The starting design was a 121-residue nanobody (VHH) modelled against a 1,4-alpha-glucan branching enzyme from Actinomycetes, or possibly a single domain of it.

Target sequence: MVESSPRTVPTHVTRDHEVIRRWAEQRGARPATMPGSEYDGRLEVLRFDFPGYGGAVLRPVDWEEWFATFDERGLEFRYQDNRADGSRSNFNRLESPPDLR

Starting design: QVQLVESGGGLVQAGDSLRLSCAASGLTSSIYEMGWFRQAPGREREFVASIRWSSGRTYGTDSVKGRFAISRDNAKNTMYLQMNSLKPEDTAVYYCAAEGPDSDPPYFQYWGQGTQVTVSS

Backbone model:
Amino acid sequence: MVESSPRTVPTHVTRDHEVIRRWAEQRGARPATMPGSEYDGRLEVLRFDFPGYGGAVLRPVDWEEWFATFDERGLEFRYQDNRADGSRSNFNRLESPPDLR
Amino acid sequence: QVQLVESGGGLVQAGDSLRLSCAASGLTSSIYEMGWFRQAPGREREFVASIRWSSGRTYGTDSVKGRFAISRDNAKNTMYLQMNSLKPEDTAVYYCAAEGPDSDPPYFQYWGQGTQVTVSS
Repeated sequence: MVESSPRTVPTHVTRDHEVIRRWAEQRGARPATMPGSEYDGRLEVLRFDFPGYGGAVLRPVDWEEWFATFDERGLEFRYQDNRADGSRSNFNRLESPPDLR
Repeated sequence: QVQLVESGGGLVQAGDSLRLSCAASGLTSSIYEMGWFRQAPGREREFVASIRWSSGRTYGTDSVKGRFAISRDNAKNTMYLQMNSLKPEDTAVYYCAAEGPDSDPPYFQYWGQGTQVTVSS
């Protein structure tokens, strides 16, 4: 039997740079990419580096460079503020609009 | 849990093609994204390509983009890496990895044991 999760934690979607930066900074997260994913000095893969998680495959970048790729790729930031238990959530996804999914 | 098994590695000559496979088993409804990474001796493991499981959208590095193509077969729960125009610098152990839909924060949680690709000149 396949059944949808009963978990009802709200998710939000934004492209607002200030909302994204503030969300990440509140969590101590840094904008990042994966080593080897650049082309001609431009980022292709966007990630966040959260404290306490192994960042062995992540390289920090500045926000200006991160947002340039975010905007160029037409990405949306999907995120949660809190987990179901009320603790702060680090859940996020960087996704394209429905034209590509 | 998800288990990942790579196959298709081997010894080839520069200019040859090779297709890697990564079969996923276990609770595969728990896959959000799968990816290929590679590691040459004495070097850091580096990202090669990834695919968003539900949509099939791919992400990758331009250094291999014109030569490598990632794809998936949902029916077989298998991801592929088609590698064309291989060069000696592509020599590495290739790993597949997977990220679950509820990881908080997002990260690649599951890893295969790797398959060796050796490209001779």

All structures and outcomes were computed rather than measured, with each edit judged from its predicted interface. Residues are numbered sequentially along each chain, not by an antibody scheme.

The binder's CDR3 lay against a target strand carrying Asn92 and Arg93, and against the neighbouring loops. Within CDR3, Glu99 formed salt bridges with target Arg47 and Arg93, Asp104 paired with target Arg83, and Pro105 rested on target Phe50, Tyr53 and Asn90. Tyr32 of CDR1 and Arg52 of CDR2 both reached target Glu95, while framework residues Phe37 and Phe47 covered target Met34. Each variant was made from the best design so far, called the template, and compared with it.

## Variant 1: R57F

The R57F variant was predicted to engage the target less strongly than the template did. In CDR2, Arg57 had hydrogen-bonded to target Ser96 while lying near the like charge of Arg73, on a target helix. Phenylalanine removed that potential repulsion but lost the hydrogen bond and only grazed Arg73. New contacts from binder Thr61 to target Gly36 and from binder Ser103 to target Arg93 evidently did not compensate.

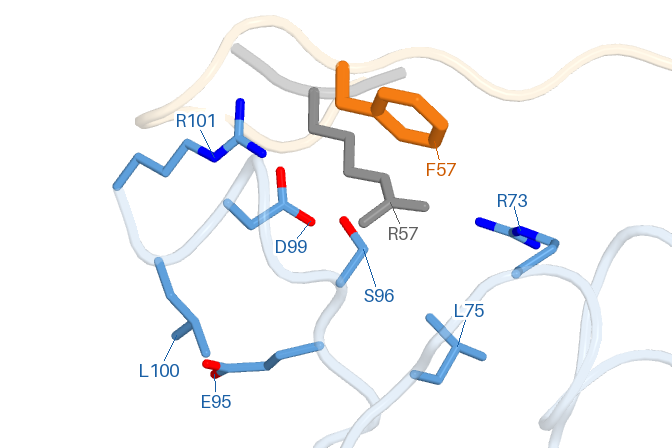
R57F near target Arg73, Glu95 and Ser96, with the old side chain in gray, the new one in orange and target residues in blue. Dashes in these pictures mark polar contacts in a single prediction; a bond that most other predictions lack is treated as absent in the text.

## Variant 2: E99Q

With the template as the baseline, E99Q sharply lowered predicted affinity. Glu99 of CDR3 had bridged Arg47 and Arg93, both on target strands, and the variant could not be placed reliably on the target. Glutamine has nearly the same size and shape but is neutral, which suggested that the negative charge was what this arginine pair required.

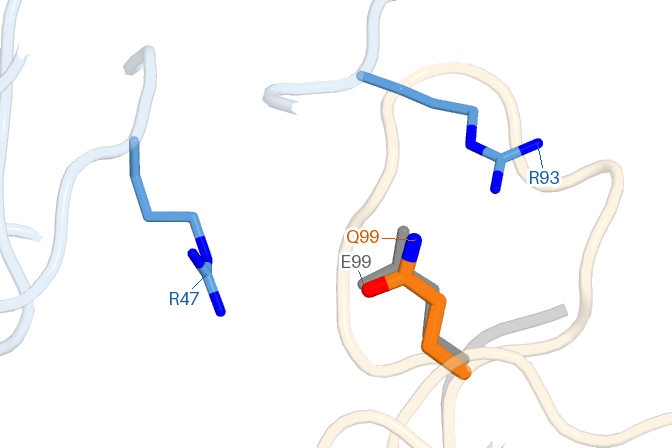
E99Q with target Arg47 and Arg93.

## Variant 3: R52G

According to the structural model, R52G greatly decreased binding. The edit removed the CDR2 side chain that had formed a salt bridge with target Glu95, and no dependable binding pose emerged. Glycine also leaves empty space and loosens the backbone, so the loss could have reflected the shape of CDR2 as well as the missing charge.

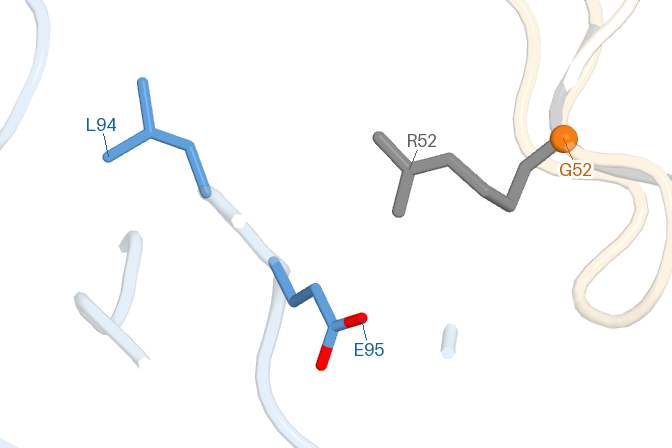
R52G beside target Leu94 and Glu95, with the variant laid onto the earlier design's pose.

## Variant 4: G100E

Given G100E, the variant was expected to surpass the template in binding. This CDR3 position hydrogen-bonded to target Arg93 through its backbone both before and after the edit, and the new side chain added no contact, so the contacts did not explain the gain. Glutamate may have restrained the loop more than glycine did, or added useful negative charge facing an arginine-rich surface. G100E was carried forward in the new template.

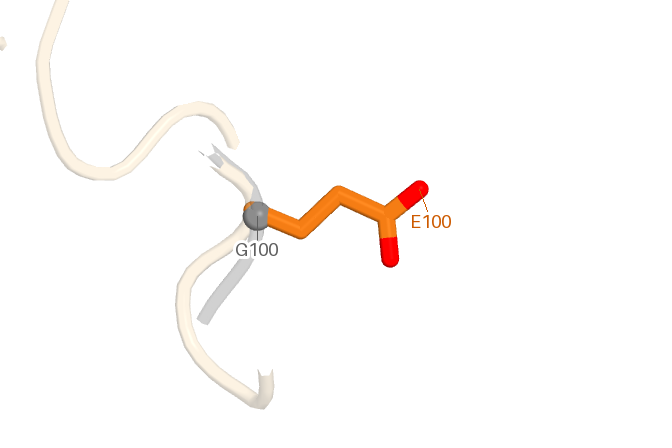
G100E, with no target residue close enough to be drawn.

## Variant 5: D104I

D104I made predicted binding much weaker. Asp104 of CDR3 had nestled against the target loop from Ser89 to Phe91, forming a salt bridge with Arg83 and hydrogen bonds to Ser89 and the backbone of Asn90 and Phe91. Isoleucine is similar in size but can make none of those polar side-chain interactions, and the variant's position on the target became uncertain.

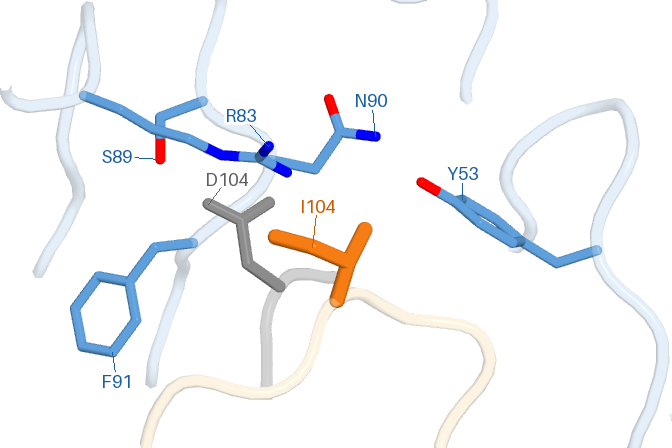
D104I among target Arg83, Ser89, Asn90 and Phe91.

## Variant 6: D104S

D104S amounted to a major downgrade in modelled binding, again without a trustworthy pose. Serine kept a small polar group at this CDR3 position, but it is shorter than aspartate and has no charge to offer target Arg83. Polarity alone appeared insufficient, probably because a carboxylate can pair with the arginine and accept hydrogen bonds from the target loop at the same time.

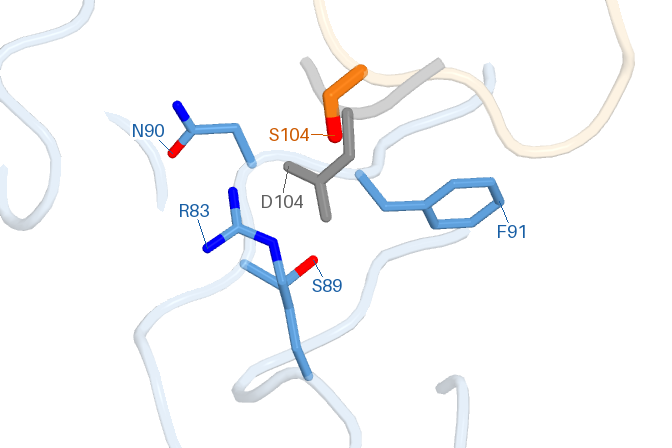
D104S with target Arg83, Ser89, Asn90 and Phe91.

## Variant 7: E99Q

The E99Q variant, now made on the template containing G100E, was predicted to engage the target far less strongly than that template did. Glu99 had still been paired with target Arg47 and Arg93, and neutralizing it once more left the pose unresolved. The adjacent Glu100 did not stand in for it, suggesting that the placement of the charge mattered more than the loop's net charge.

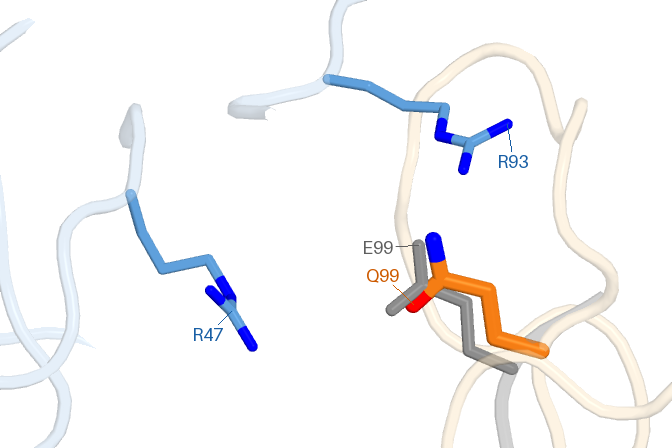
E99Q beside target Arg47 and Arg93.

## Variant 8: Y107G

Relative to the template, Y107G steeply lowered computed affinity. The CDR3 ring of Tyr107 had lain against Tyr53 in a target loop, whereas glycine kept no consistent contact. Farther away, binder Glu44 and Phe47 lost their contacts with target Pro35, and binder Arg57 lost its hydrogen bond to target Ser96. The ring may therefore have helped to seat the whole binder, besides supplying an aromatic contact.

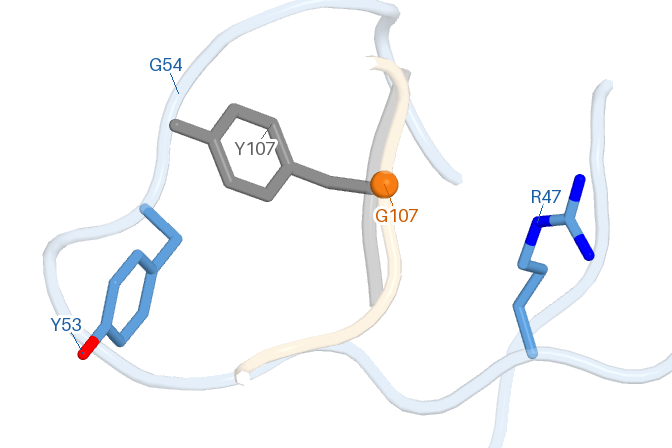
Y107G near target Arg47, Tyr53 and Gly54.

## Variant 9: R52F

In the structural model, R52F greatly decreased binding. In this template, Arg52 of CDR2 only brushed target Leu94 and Glu95, and phenylalanine made no lasting contact. The binder appeared to shift, with its Tyr59 gaining target Val45 and Arg73, its Glu44 trading target Pro35 for Val57, and its Phe47 losing target Pro35 and Val45.

The slight direct contact of Arg52 did not explain so large a loss. Since neither glycine nor a bulky ring replaced it, arginine may have contributed through longer-range attraction or by supporting the binder's loops.

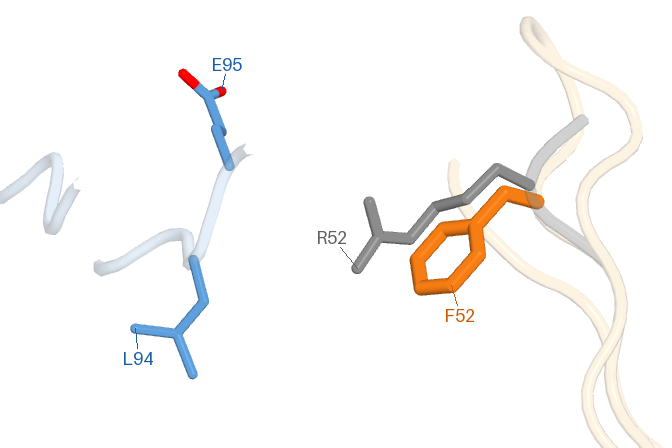
R52F with target Leu94 and Glu95.

## Variant 10: Y32K

With Y32K, the variant was expected to fall far short of the template in binding. Tyr32 of CDR1 had rested against target Arg93 and hydrogen-bonded to target Glu95, but the lysine variant could not be positioned with confidence. An aromatic face suits an arginine side chain, whereas lysine removed that face and probably brought a repelling charge near it.

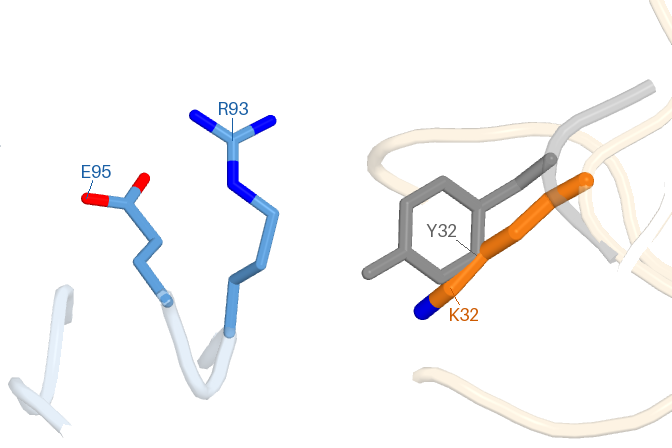
Y32K with target Arg93 and Glu95.

## Variant 11: P101S

P101S made predicted binding stronger. This CDR3 position kept its backbone hydrogen bond to target Arg93, and the contact changes occurred elsewhere. Binder Arg57 gained a salt bridge with target Glu44, binder Tyr59 settled against target Val45, and binder Asp62 formed a backbone hydrogen bond with target Gly36. Meanwhile, binder Glu44 and Phe47 left target Pro35, and Phe47 also left target Val45.

Releasing proline's backbone constraint may have let the binder sit more favorably while CDR3 kept its hold. The template from this point carried G100E/P101S.

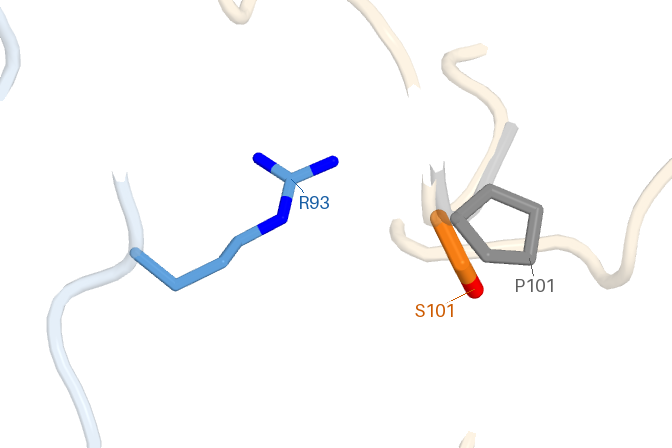
P101S beside target Arg93.

## Variant 12: D104I

On the updated template, D104I was again a major downgrade in modelled binding. This time isoleucine lay against target Asn90 and Phe91, but aspartate's salt bridge to target Arg83 and its hydrogen bonds to the loop were gone. New contacts from binder Lys65 to target Tyr39 and from binder Ser103 to target Arg93 did not offset this. Filling the site was apparently no substitute for satisfying its polar groups.

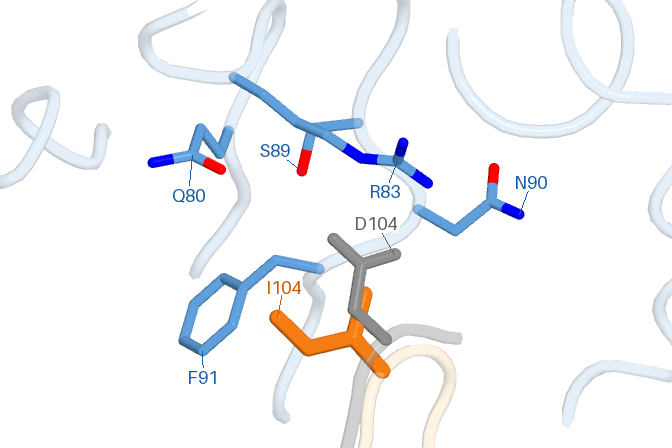
D104I among target Gln80, Arg83, Ser89, Asn90 and Phe91.

## Variant 13: S103T

The S103T variant was predicted to engage the target much less strongly than the template did. Ser103 of CDR3 had made only glancing contact with target Phe91 and Arg93, and threonine retained just the one with Phe91. That small change did not account for the result. Threonine keeps the hydroxyl but adds a methyl branch, which may have disturbed the loop immediately before Asp104.

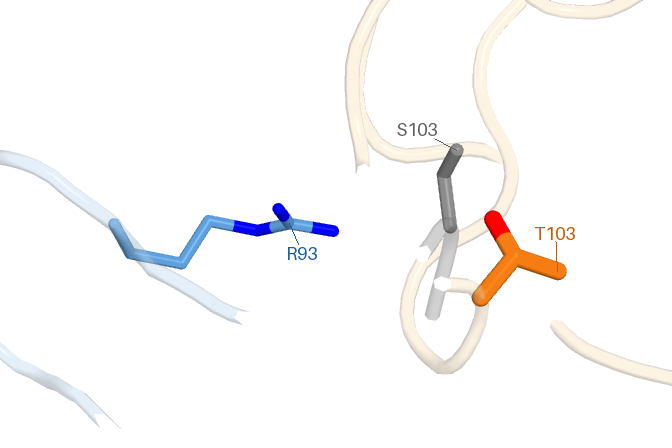
S103T near target Arg93.

## Variant 14: E99V

Against the template baseline, E99V sharply lowered predicted affinity. The short, nonpolar valine held no steady contact where this CDR3 glutamate had bridged target Arg47 and Arg93. Together with the glutamine variants, this pointed to a need for an acidic side chain reaching both arginines.

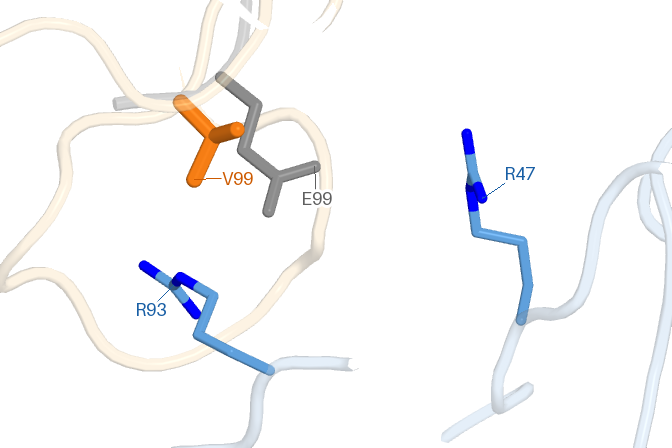
E99V with target Arg47 and Arg93.

## Variant 15: Y32W

According to the structural model, Y32W left binding essentially unaffected. Tryptophan lay against target Arg93 just as the CDR1 tyrosine had, and in this template the tyrosine no longer had a hydrogen bond to target Glu95 to lose. Binder Arg52 gained a salt bridge with target Asp99, and binder Pro106 reached target Arg93, without a net benefit. Set beside the lysine result, this suggested that an aromatic face was the useful feature. The template kept Tyr32.

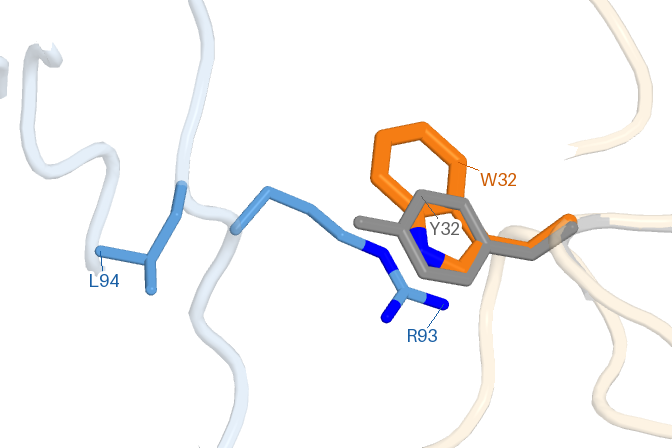
Y32W beside target Arg93 and Leu94.

## Variant 16: P106Y

Given P106Y, the variant was expected to fall far below the template in binding. Pro106 of CDR3 had sat against Asn92 on the target strand, whereas tyrosine met target Tyr53 instead. Binder Tyr107 gained contacts with target Met34, Arg47 and Tyr53. However, binder Asp104 lost its hydrogen bonds to target Ser89 and Asn90, and binder Arg57 lost its salt bridge with target Glu44. The compact, rigid proline had probably maintained the loop shape that positioned Asp104.

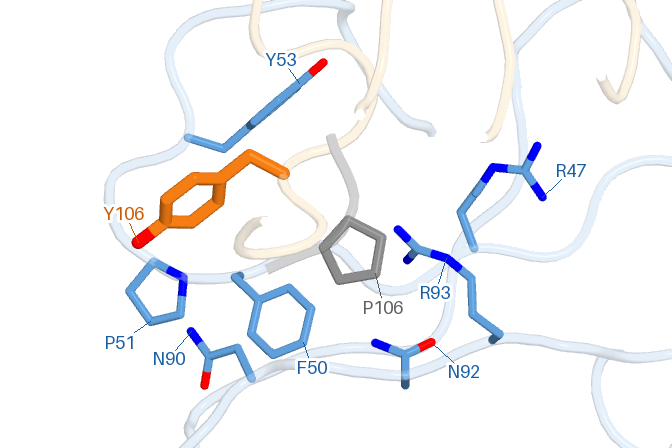
P106Y near target Phe50, Tyr53, Asn90, Asn92 and Arg93.

## Variant 17: S103E

S103E made computed binding far weaker. Like serine, glutamate only skimmed target Phe91 and Arg93, and it formed no salt bridge with the arginine. Binder Pro106 gained a contact with target Arg93, leaving the loss unexplained by contacts. As with threonine, a larger side chain may have fitted this part of CDR3 poorly.

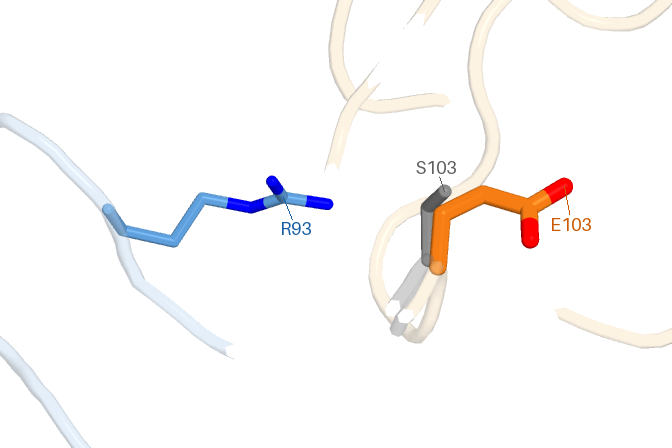
S103E near target Arg93.

## Variant 18: S103L

S103L was a major downgrade in predicted binding. Leucine kept a faint contact with target Arg93 but lost serine's with Phe91. Further along CDR3, Pro105 left target Tyr53 and Pro106 left target Asn92, although binder Tyr107 reached target Arg47 and binder Lys65 reached target Tyr39. Polar, acidic and nonpolar replacements had all fared badly here and all were larger than serine, suggesting that the loop needed a small residue.

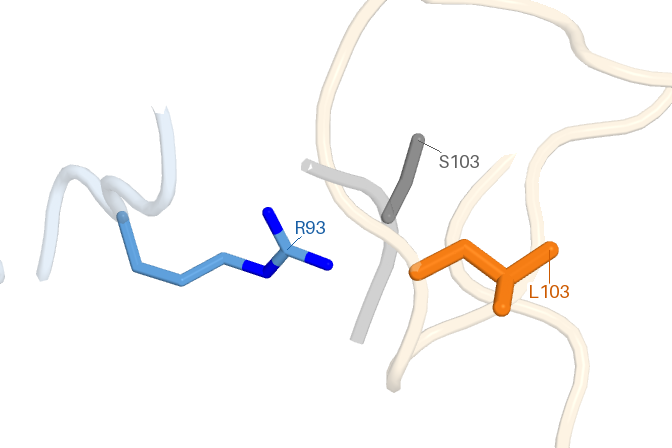
S103L near target Arg93.

## The final design

The best design overall was G100E/P101S. Its interface was modelled with confidence, and it was predicted to bind far better than the starting design.

Final design: QVQLVESGGGLVQAGDSLRLSCAASGLTSSIYEMGWFRQAPGREREFVASIRWSSGRTYGTDSVKGRFAISRDNAKNTMYLQMNSLKPEDTAVYYCAAEESDSDPPYFQYWGQGTQVTVSS

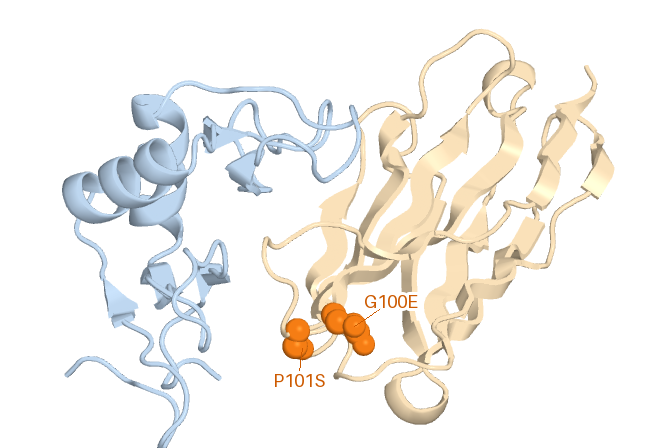
The whole final complex, with the target in pale blue, the binder in pale orange and the side chains changed by G100E/P101S as orange spheres.

## What the target wants from a binder

The predictions favored an interface carried by precisely placed acidic residues in CDR3. Binder position 99 needed glutamate to bridge target Arg47 and Arg93, and position 104 needed aspartate to meet target Arg83 and the loop from Ser89 to Phe91. Every uncharged replacement tried at either position caused a large predicted loss.

Around these anchors, the models favored a small serine at binder position 103, proline at 106 against target Asn92, and tyrosine at 107 against target Tyr53. Position 32 accepted tyrosine or tryptophan against target Arg93, and arginine outperformed the alternatives tried at 52 and 57. Glutamate at 100 and serine at 101 were preferred to glycine and proline, probably through indirect effects, since both positions bonded to target Arg93 by their backbones. Binder Pro105, Phe47 and Phe108 supplied nonpolar contacts but were not varied.

The predictions argued against neutralizing either acidic anchor, placing lysine at binder position 32, adding bulk at 103 or 106, and stripping the side chain from 52 or 107. They also showed that a residue with little direct contact was not necessarily free to change.